# Designing a nanobody against a Xylariales AA1-like protein

The target was an AA1-like domain-containing protein from Xylariales.

Target sequence: MQFSITFITAAIAGLSTAAPTLEERYVPGACGIHVTQYQKNQGGVGSEYKFTVTIKDAVDDIIGGIRDQAIADFQSTTVFSELPHSLVITVGSVDDDPVRFAYAGHIFSSSTGCSIGGYENGNREMDCGFTC

Starting nanobody, numbered sequentially along the chain: QVQLVESGGGMVQPGGSLRLSCAASGFTFGNYQMSWVRRAPGKGPEWVSDIDNDGVYIYYADSVKGRFTISRDNAKNTLYLQMNSLKPEDTALYYCVKLDVDGNLFIFSWGQGTQVTVSS

The two are predicted to dock like this:
């Protein structure tokens, strides 16, 4: 009946580093946005752009989003999340227009702090960072 | 009241140049992102270029990259668009646009526009 102090210490250290680290609804720092934009006038989309948005916190946990949301030209929608402020998204009227975001009074776009792909099969993808 | 007044449009031949200006008043110009947007006949508005409040970030539509240059002079409250190597496809009404957010809404303030016509 030997004390496995090393075994207990290793198990406790593993648990303390992995499982119960978050006491907030999200981990602040460098948050991410993933956006899929669906071109107008393709099957299942209609005459407005549609968007699927995922918001991730600083440790890549999903903390919000919206699916298949139509946004009319120059209109806005709020993307729901665990963040303390609303993320607002808007789009222009043509395929190559940037997607724009606002968070905590700061406006940024798919042209700023984002990697953005071209349209493939009617959709384009973008990944943006912002401070949360 | 926000006022945006575009000028410098006109008729030019293909390959020509124009410089558009936008005089801004009624807000602190240096605090806001500004854009040029164009509307060709029978088409929706197309974003041409963006510039952030201090000129650090600039966006161009692929159709104008290398030909158009956006700039701003915050001391004169003026936005500029230098357009070189103009093509018939550049024919449009060009608008100066201020971007803002009020609560959960983007607010776009538009000028009256200046006409650019490129024809042989």
């Amino acid at each position: 009946m030997q004390f496995s102090i090393t075994f207990i210490t290793a198990a406790i250290a593993g648990l303390s580093t992995a499982a119960p680290t978050l006491e907030e609804r999200y981990v602040p720092g460098a948050c991410g946005i993933h956006v899929t934009q669906y071109q107008k006038n393709q099957g299942g989309v209609g005459s407005e752009y549609k968007f699927t948005v995922t918001i991730k916190d600083a440790v890549d946990d999903i903390i919000g989003g919206i699916r298949d949301q139509a946004i009319a030209d120059f209109q806005s929608t709020t993307v729901f999340s665990e963040l303390p402020h609303s993320l607002v998204i808007t789009v222009g009227s043509v395929d190559d227009d940037p997607v724009r975001f606002a968070y905590a009074g700061h406006i940024f776009s798919s042209s700023t702090g984002c990697s953005i792909g071209g349209y493939e099969n009617g959709n384009r993808e973008m990944d943006c960072g912002f401070t949360c | 009241q926000v006022q945006l007044v575009e000028s410098g449009g006109g008729m030019v031949q293909p390959g020509g140049s124009l410089r558009l200006s936008c005089a801004a008043s009624g807000f602190t110009f240096g605090n806001y992102q500004m854009s040029w947007v164009r509307r060709a006949p029978g088409k929706g508005p197309e974003w041409v270029s963006d510039i952030d409040n201090d000129g650090v970030y600039i966006y161009y539509a692929d159709s104008v990259k290398g030909r158009f240059t956006i700039s701003r002079d915050n001391a004169k409250n003026t936005l500029y668009l230098q357009m070189n190597s103009l093509k018939p496809e550049d024919t449009a009404l060009y608008y100066c646009v201020k971007l803002d957010v009020d609560g959960n809404l983007f607010i776009f303030s538009w000028g009256q526009g200046t006409q650019v016509t490129v024809s042989s």

All structures and binding outcomes below were computed, and none was measured in an experiment.

## 1. Y59T/N104H/F106L

Against the starting nanobody, Y59T/N104H/F106L was predicted to bind worse. It removed aromatic rings from CDR2 position 59 and CDR3 position 106, and replaced an amide with imidazole at 104. Neither nanobody could be placed reliably on the target, so contacts could not explain the decline. The starting design remained the current lead.

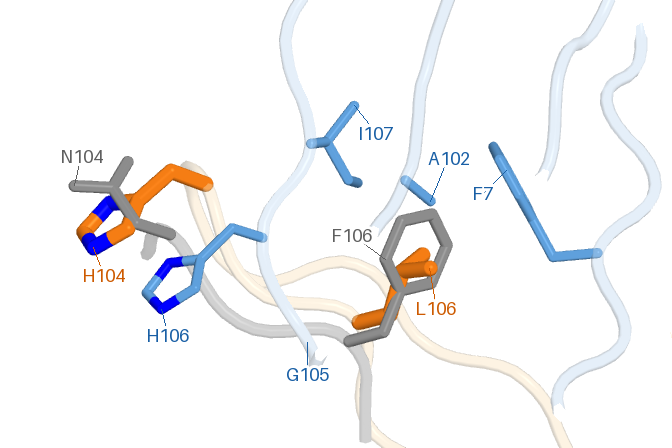
F106L and N104H near target A102, G105, H106 and I107, with the old binder overlaid on the new pose (old side chains gray, new ones orange, target residues blue). Only one of the repeated predictions is pictured each time, with dashes for its possible hydrogen bonds; the description keeps to bonds found in a majority of the models.

## 2. Y57N/L105K/F106L

Per the model, Y57N/L105K/F106L probably lowered affinity relative to the start. CDR2 traded a tyrosine for a small amide, while CDR3 gained a positive charge and lost a ring. The binding geometry was again too uncertain to interpret, and the mutant was dropped.

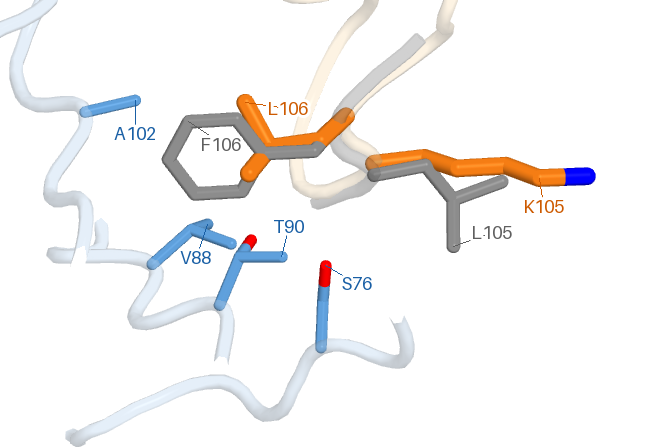
F106L and L105K near target S76, V88, T90 and A102, with the old binder overlaid on the new pose.

## 3. Q33F/N53Q/L105K

When Q33F/N53Q/L105K was made, predicted affinity climbed, and this mutant became the current lead. A defined interface now emerged. In CDR1, F33 rested against target I107, a hydrophobic partner plausibly better suited to phenylalanine than to glutamine. Q53 in CDR2 had no consistent contact, and K105 in CDR3 only grazed target S76 and V88. F33 offered the simplest explanation, but its contribution was not isolated.

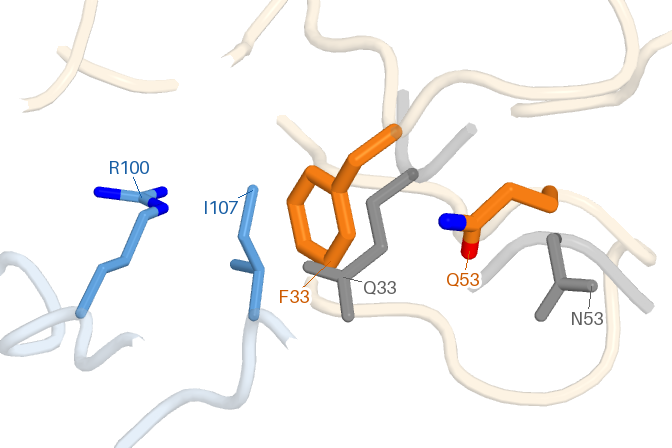
Q33F and N53Q with target R100 and I107.

## 4. I58K/D100S/F108W

The predicted effect of I58K/D100S/F108W was improved target engagement, and all three substitutions were carried forward. In CDR3, W108 kept the phenylalanine's packing against target F74 and T90 and added a hydrogen bond to T90, something an indole can offer and a phenyl ring cannot. Binder S100 brushed target I107, whereas the aspartate had no stable partner. CDR2 position 58 had none before or after.

The framework contacts also shifted. Binder E46 met target V94, and binder W47 left target F74 and R100 for packing against P98 and a backbone hydrogen bond to D97. Binder F33 lost its contact with target I107.

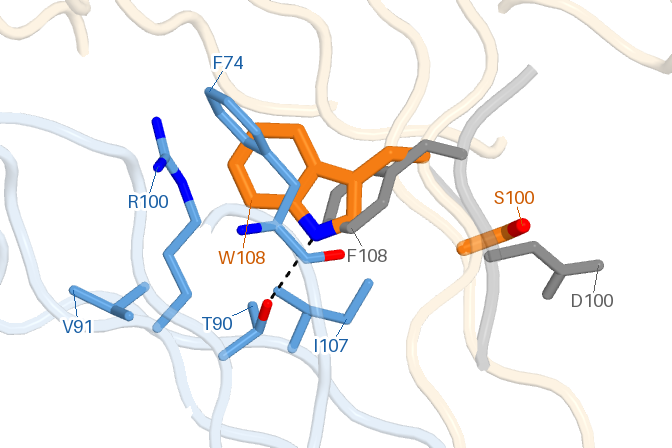
F108W and D100S with target F74, T90, V91, R100 and I107.

## 5. G103V/K105M/F106Q

With G103V/K105M/F106Q, predicted binding went down sharply, and the current lead was kept. Binder F106 had lain in a largely hydrophobic target patch that included V88, I89, F101, A102 and I107, with a backbone hydrogen bond to target S76. The mutant had no reliable placement. Polar glutamine probably suited that patch poorly, although losing the flexible G103 or the lightly contacting K105 could also have disturbed CDR3.

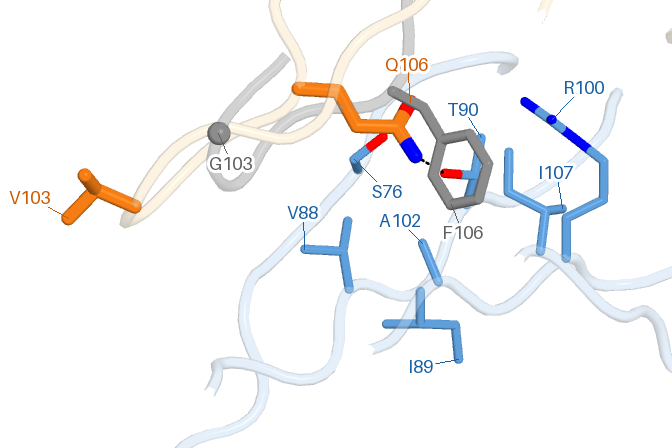
F106Q and G103V with target S76, V88, I89, T90, A102 and I107.

## 6. D50F/L99F/N104H

Compared with the current lead, D50F/L99F/N104H was predicted to be far worse and was discarded. In CDR2, D50 had formed a salt bridge with target R100. In CDR3, L99 had packed against that same arginine, and N104 against target T78. No trustworthy complex remained. The phenylalanines may have crowded the arginine while depriving it of its countercharge.

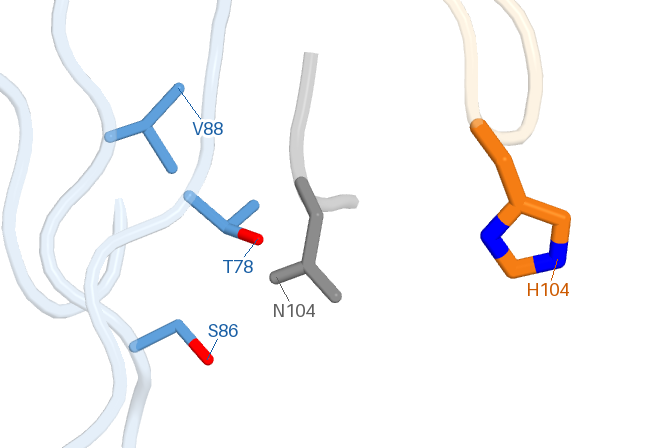
N104H near target T78, S86 and V88, with the mutant overlaid on the earlier pose.

## 7. Q53E/N104D/W108D

According to the model, Q53E/N104D/W108D probably lowered affinity greatly, so the current lead stood. Binder Q53 had lacked a regular partner, while N104 had touched target T78 and W108 had covered target F74 and T90. With acids at all three positions, the docking became uncertain. Losing the indole surface was a likely cause, though the added negative charge may also have mattered.

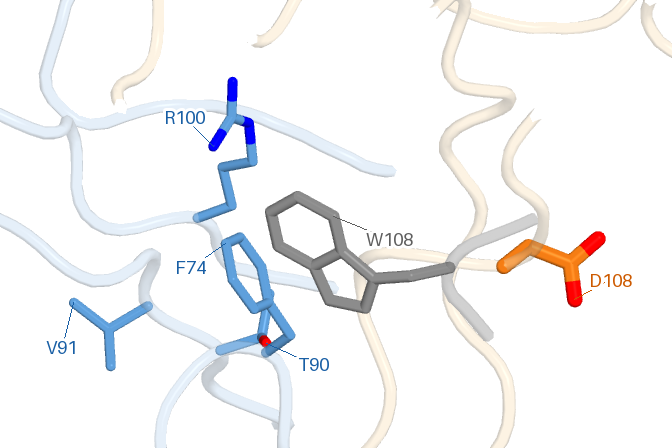
W108D near target F74, T90, V91 and R100, with the mutant overlaid on the earlier pose.

## 8. G103D/K105G/W108E

Once G103D/K105G/W108E was introduced, predicted affinity fell steeply, and the mutant was set aside. It had no well-defined binding mode. Binder G103 and K105 had contributed little direct contact, which pointed toward W108: glutamate, though longer than aspartate, offered no aromatic face to target F74. Moving a glycine within CDR3 could also have changed the loop's shape.

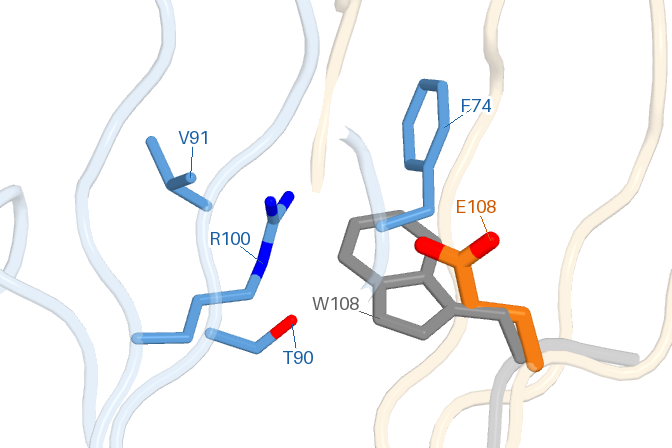
W108E near target F74, T90, V91 and R100, with the mutant overlaid on the earlier pose.

## 9. D50Y

The effect of D50Y was a large reduction in predicted engagement, leaving the current lead in place. This substitution alone removed the carboxylate that had paired with target R100, and the complex could no longer be modelled with confidence. Both aromatic replacements at binder position 50 thus fitted a preference for a small acid, although lost charge and added bulk were not separated.

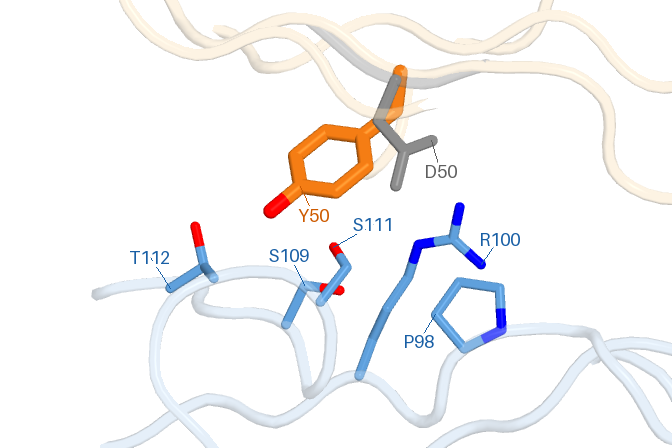
D50Y near target P98, R100, S109, S111 and T112, with the mutant overlaid on the earlier pose.

## 10. F29V/D52N/Y57N

For F29V/D52N/Y57N, predicted binding went up substantially, making this the current lead. None of these positions, 29 in CDR1 or 52 and 57 in CDR2, held a persistent target contact before or after, so their own contacts did not explain the gain. Binder F33 did regain its packing against target I107. Smaller side chains and one less charge may have let the loops settle differently.

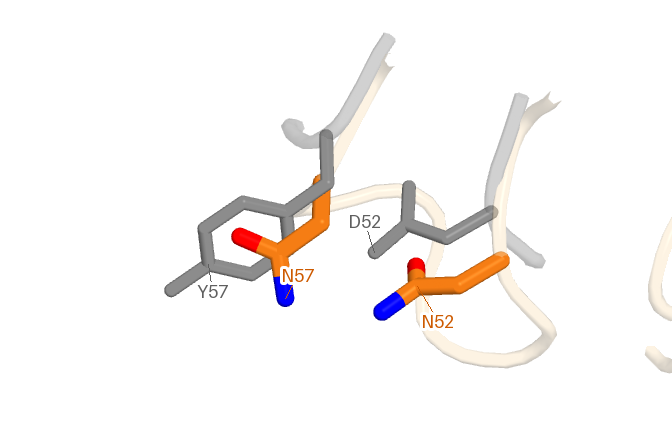
D52N and Y57N, with no target residue close enough to be drawn.

## 11. Y59Q/N104Y/F106T

Set against the current lead, Y59Q/N104Y/F106T was computed to bind far worse and was not kept. In CDR2, Y59 had packed against target S111 and T112 and hydrogen-bonded to T112. Binder N104 had rested on target T78, and F106 in the hydrophobic patch. The mutant altered all these sites and could not be positioned reliably, so no single substitution could be blamed.

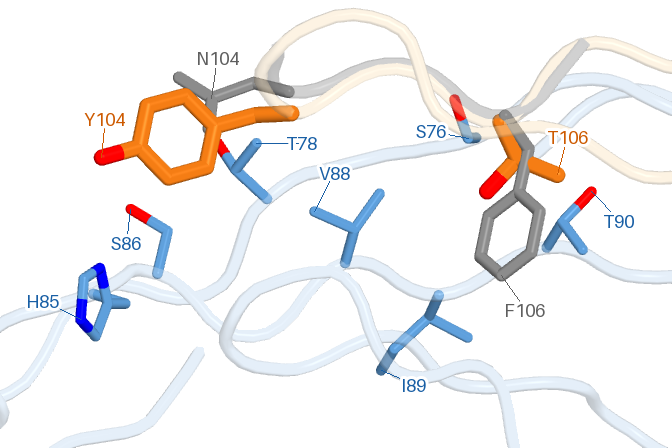
F106T and N104Y near target S76, T78, V88 and T90, with the mutant overlaid on the earlier pose.

## 12. F106V

Per the model, F106V probably boosted affinity, and it joined the current lead. Valine kept the backbone hydrogen bond to target S76 and the packing against V88 and T90, but gave up the ring's wider contacts. Binder V101 exchanged target A102 for G105, binder W108 reached target V91, and binder N104 stopped packing against target T78.

A side chain that touched less of the target was therefore preferred. Compact, β-branched valine favors an extended backbone and may have helped CDR3 lie along the target's strands.

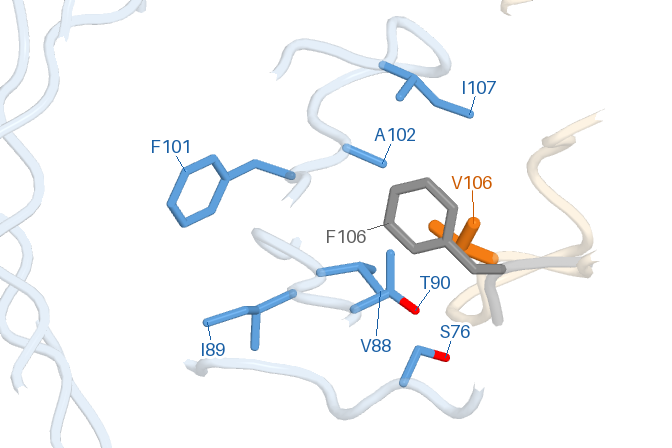
F106V with target S76, V88, I89, T90, F101, A102 and I107.

## 13. Q53R/N104D/W108E

When Q53R/N104D/W108E was made, expected affinity dropped far below that of the current lead, which was retained. By this stage, binder Q53 had hydrogen bonds to target H106 and the backbone of target I107. Binder N104 had a backbone hydrogen bond to target T78, and W108 lay against target F74, T90 and V91. The mutant's placement was unresolved. An acid at 108 was again a likely liability, and arginine may have fitted the glutamine's site poorly.

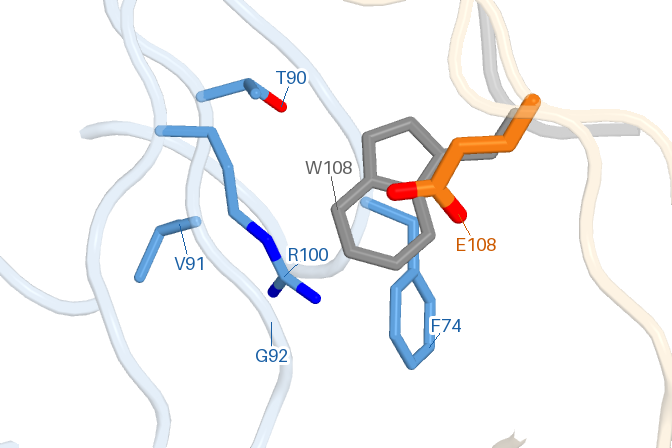
W108E near target F74, T90, V91 and G92, with the mutant overlaid on the earlier pose.

## 14. S100T/N104D/V106L

S100T/N104D/V106L reduced predicted engagement relative to the current lead and was not carried forward. Binder T100 still skimmed target I107, and binder D104 and L106 preserved the backbone hydrogen bonds to target T78 and S76, respectively. Leucine reached beyond valine to target F101, A102 and I107, while binder W108 lost target V91. As with phenylalanine, a larger residue at 106 may have compromised the tryptophan's fit, though the other substitutions could have contributed.

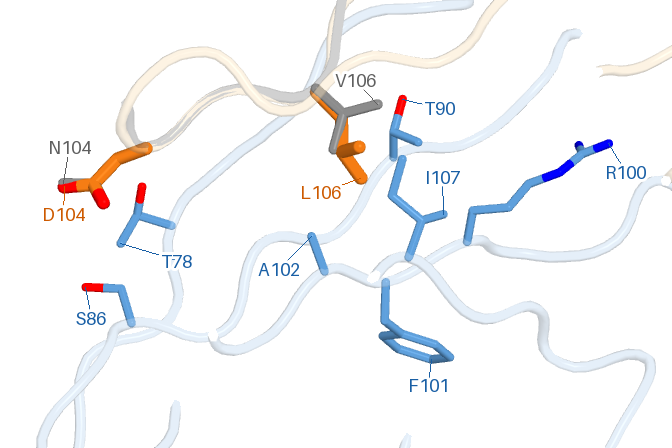
V106L and N104D with target T78, T90, F101, A102 and I107.

## 15. S35R

With S35R, predicted binding went down heavily, and the current lead was unchanged. In CDR1, S35 had hydrogen-bonded to target R100, whereas the mutant yielded no dependable complex. A long, positive side chain there probably crowded and repelled the target arginine.

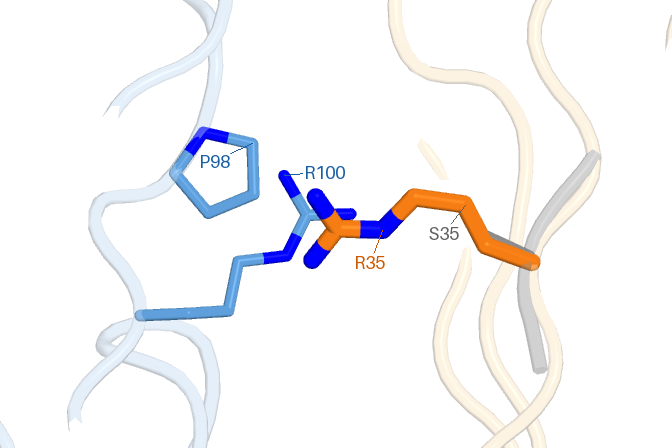
S35R near target P98 and R100, with the mutant overlaid on the earlier pose.

## The best design and what the target favored

Mutant 12 was the best overall, with a confidently modelled interface and far better predicted binding than the start. It carried F29V/Q33F/D52N/N53Q/Y57N/I58K/D100S/L105K/F106V/F108W.

Final sequence: QVQLVESGGGMVQPGGSLRLSCAASGFTVGNYFMSWVRRAPGKGPEWVSDINQDGVNKYYADSVKGRFTISRDNAKNTLYLQMNSLKPEDTALYYCVKLSVDGNKVIWSWGQGTQVTVSS

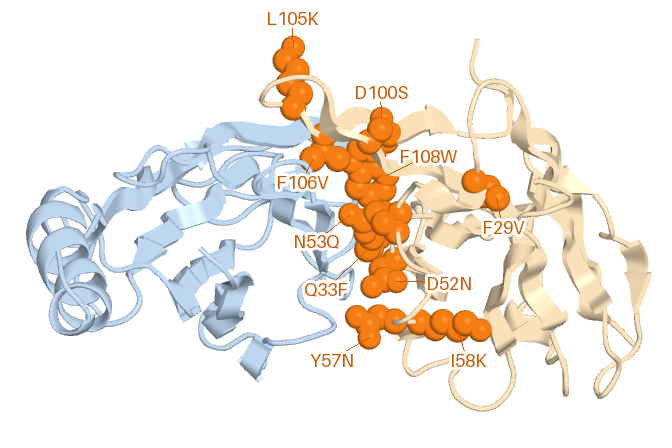
The whole final complex, with the target pale blue, the binder pale orange and side chains that differ from the start as orange spheres.

The predictions favored surrounding target R100 with a small acid at binder position 50, a small hydrogen-bonding residue at 35, and hydrophobic packing from F33 and L99. In CDR3, they favored tryptophan at 108 against target F74, T90 and V91, and compact valine at 106 against target V88 and T90, with backbone hydrogen bonds from 104 and 106.

Binder Q53 supplied hydrogen bonds at target H106 and I107, while binder Y59 covered target S111 and T112, and binder V101 met target G105 and I107. Framework P45, W47 and W110 added packing. None of these supporting contacts was tested alone.

The clearest things to avoid were tyrosine at binder position 50 and arginine at 35. Mutants with acids at 108 or polar residues at 106 also had much weaker predicted binding, though always alongside other substitutions. At 106, the predictions favored a small hydrophobic side chain over a larger one with wider contacts.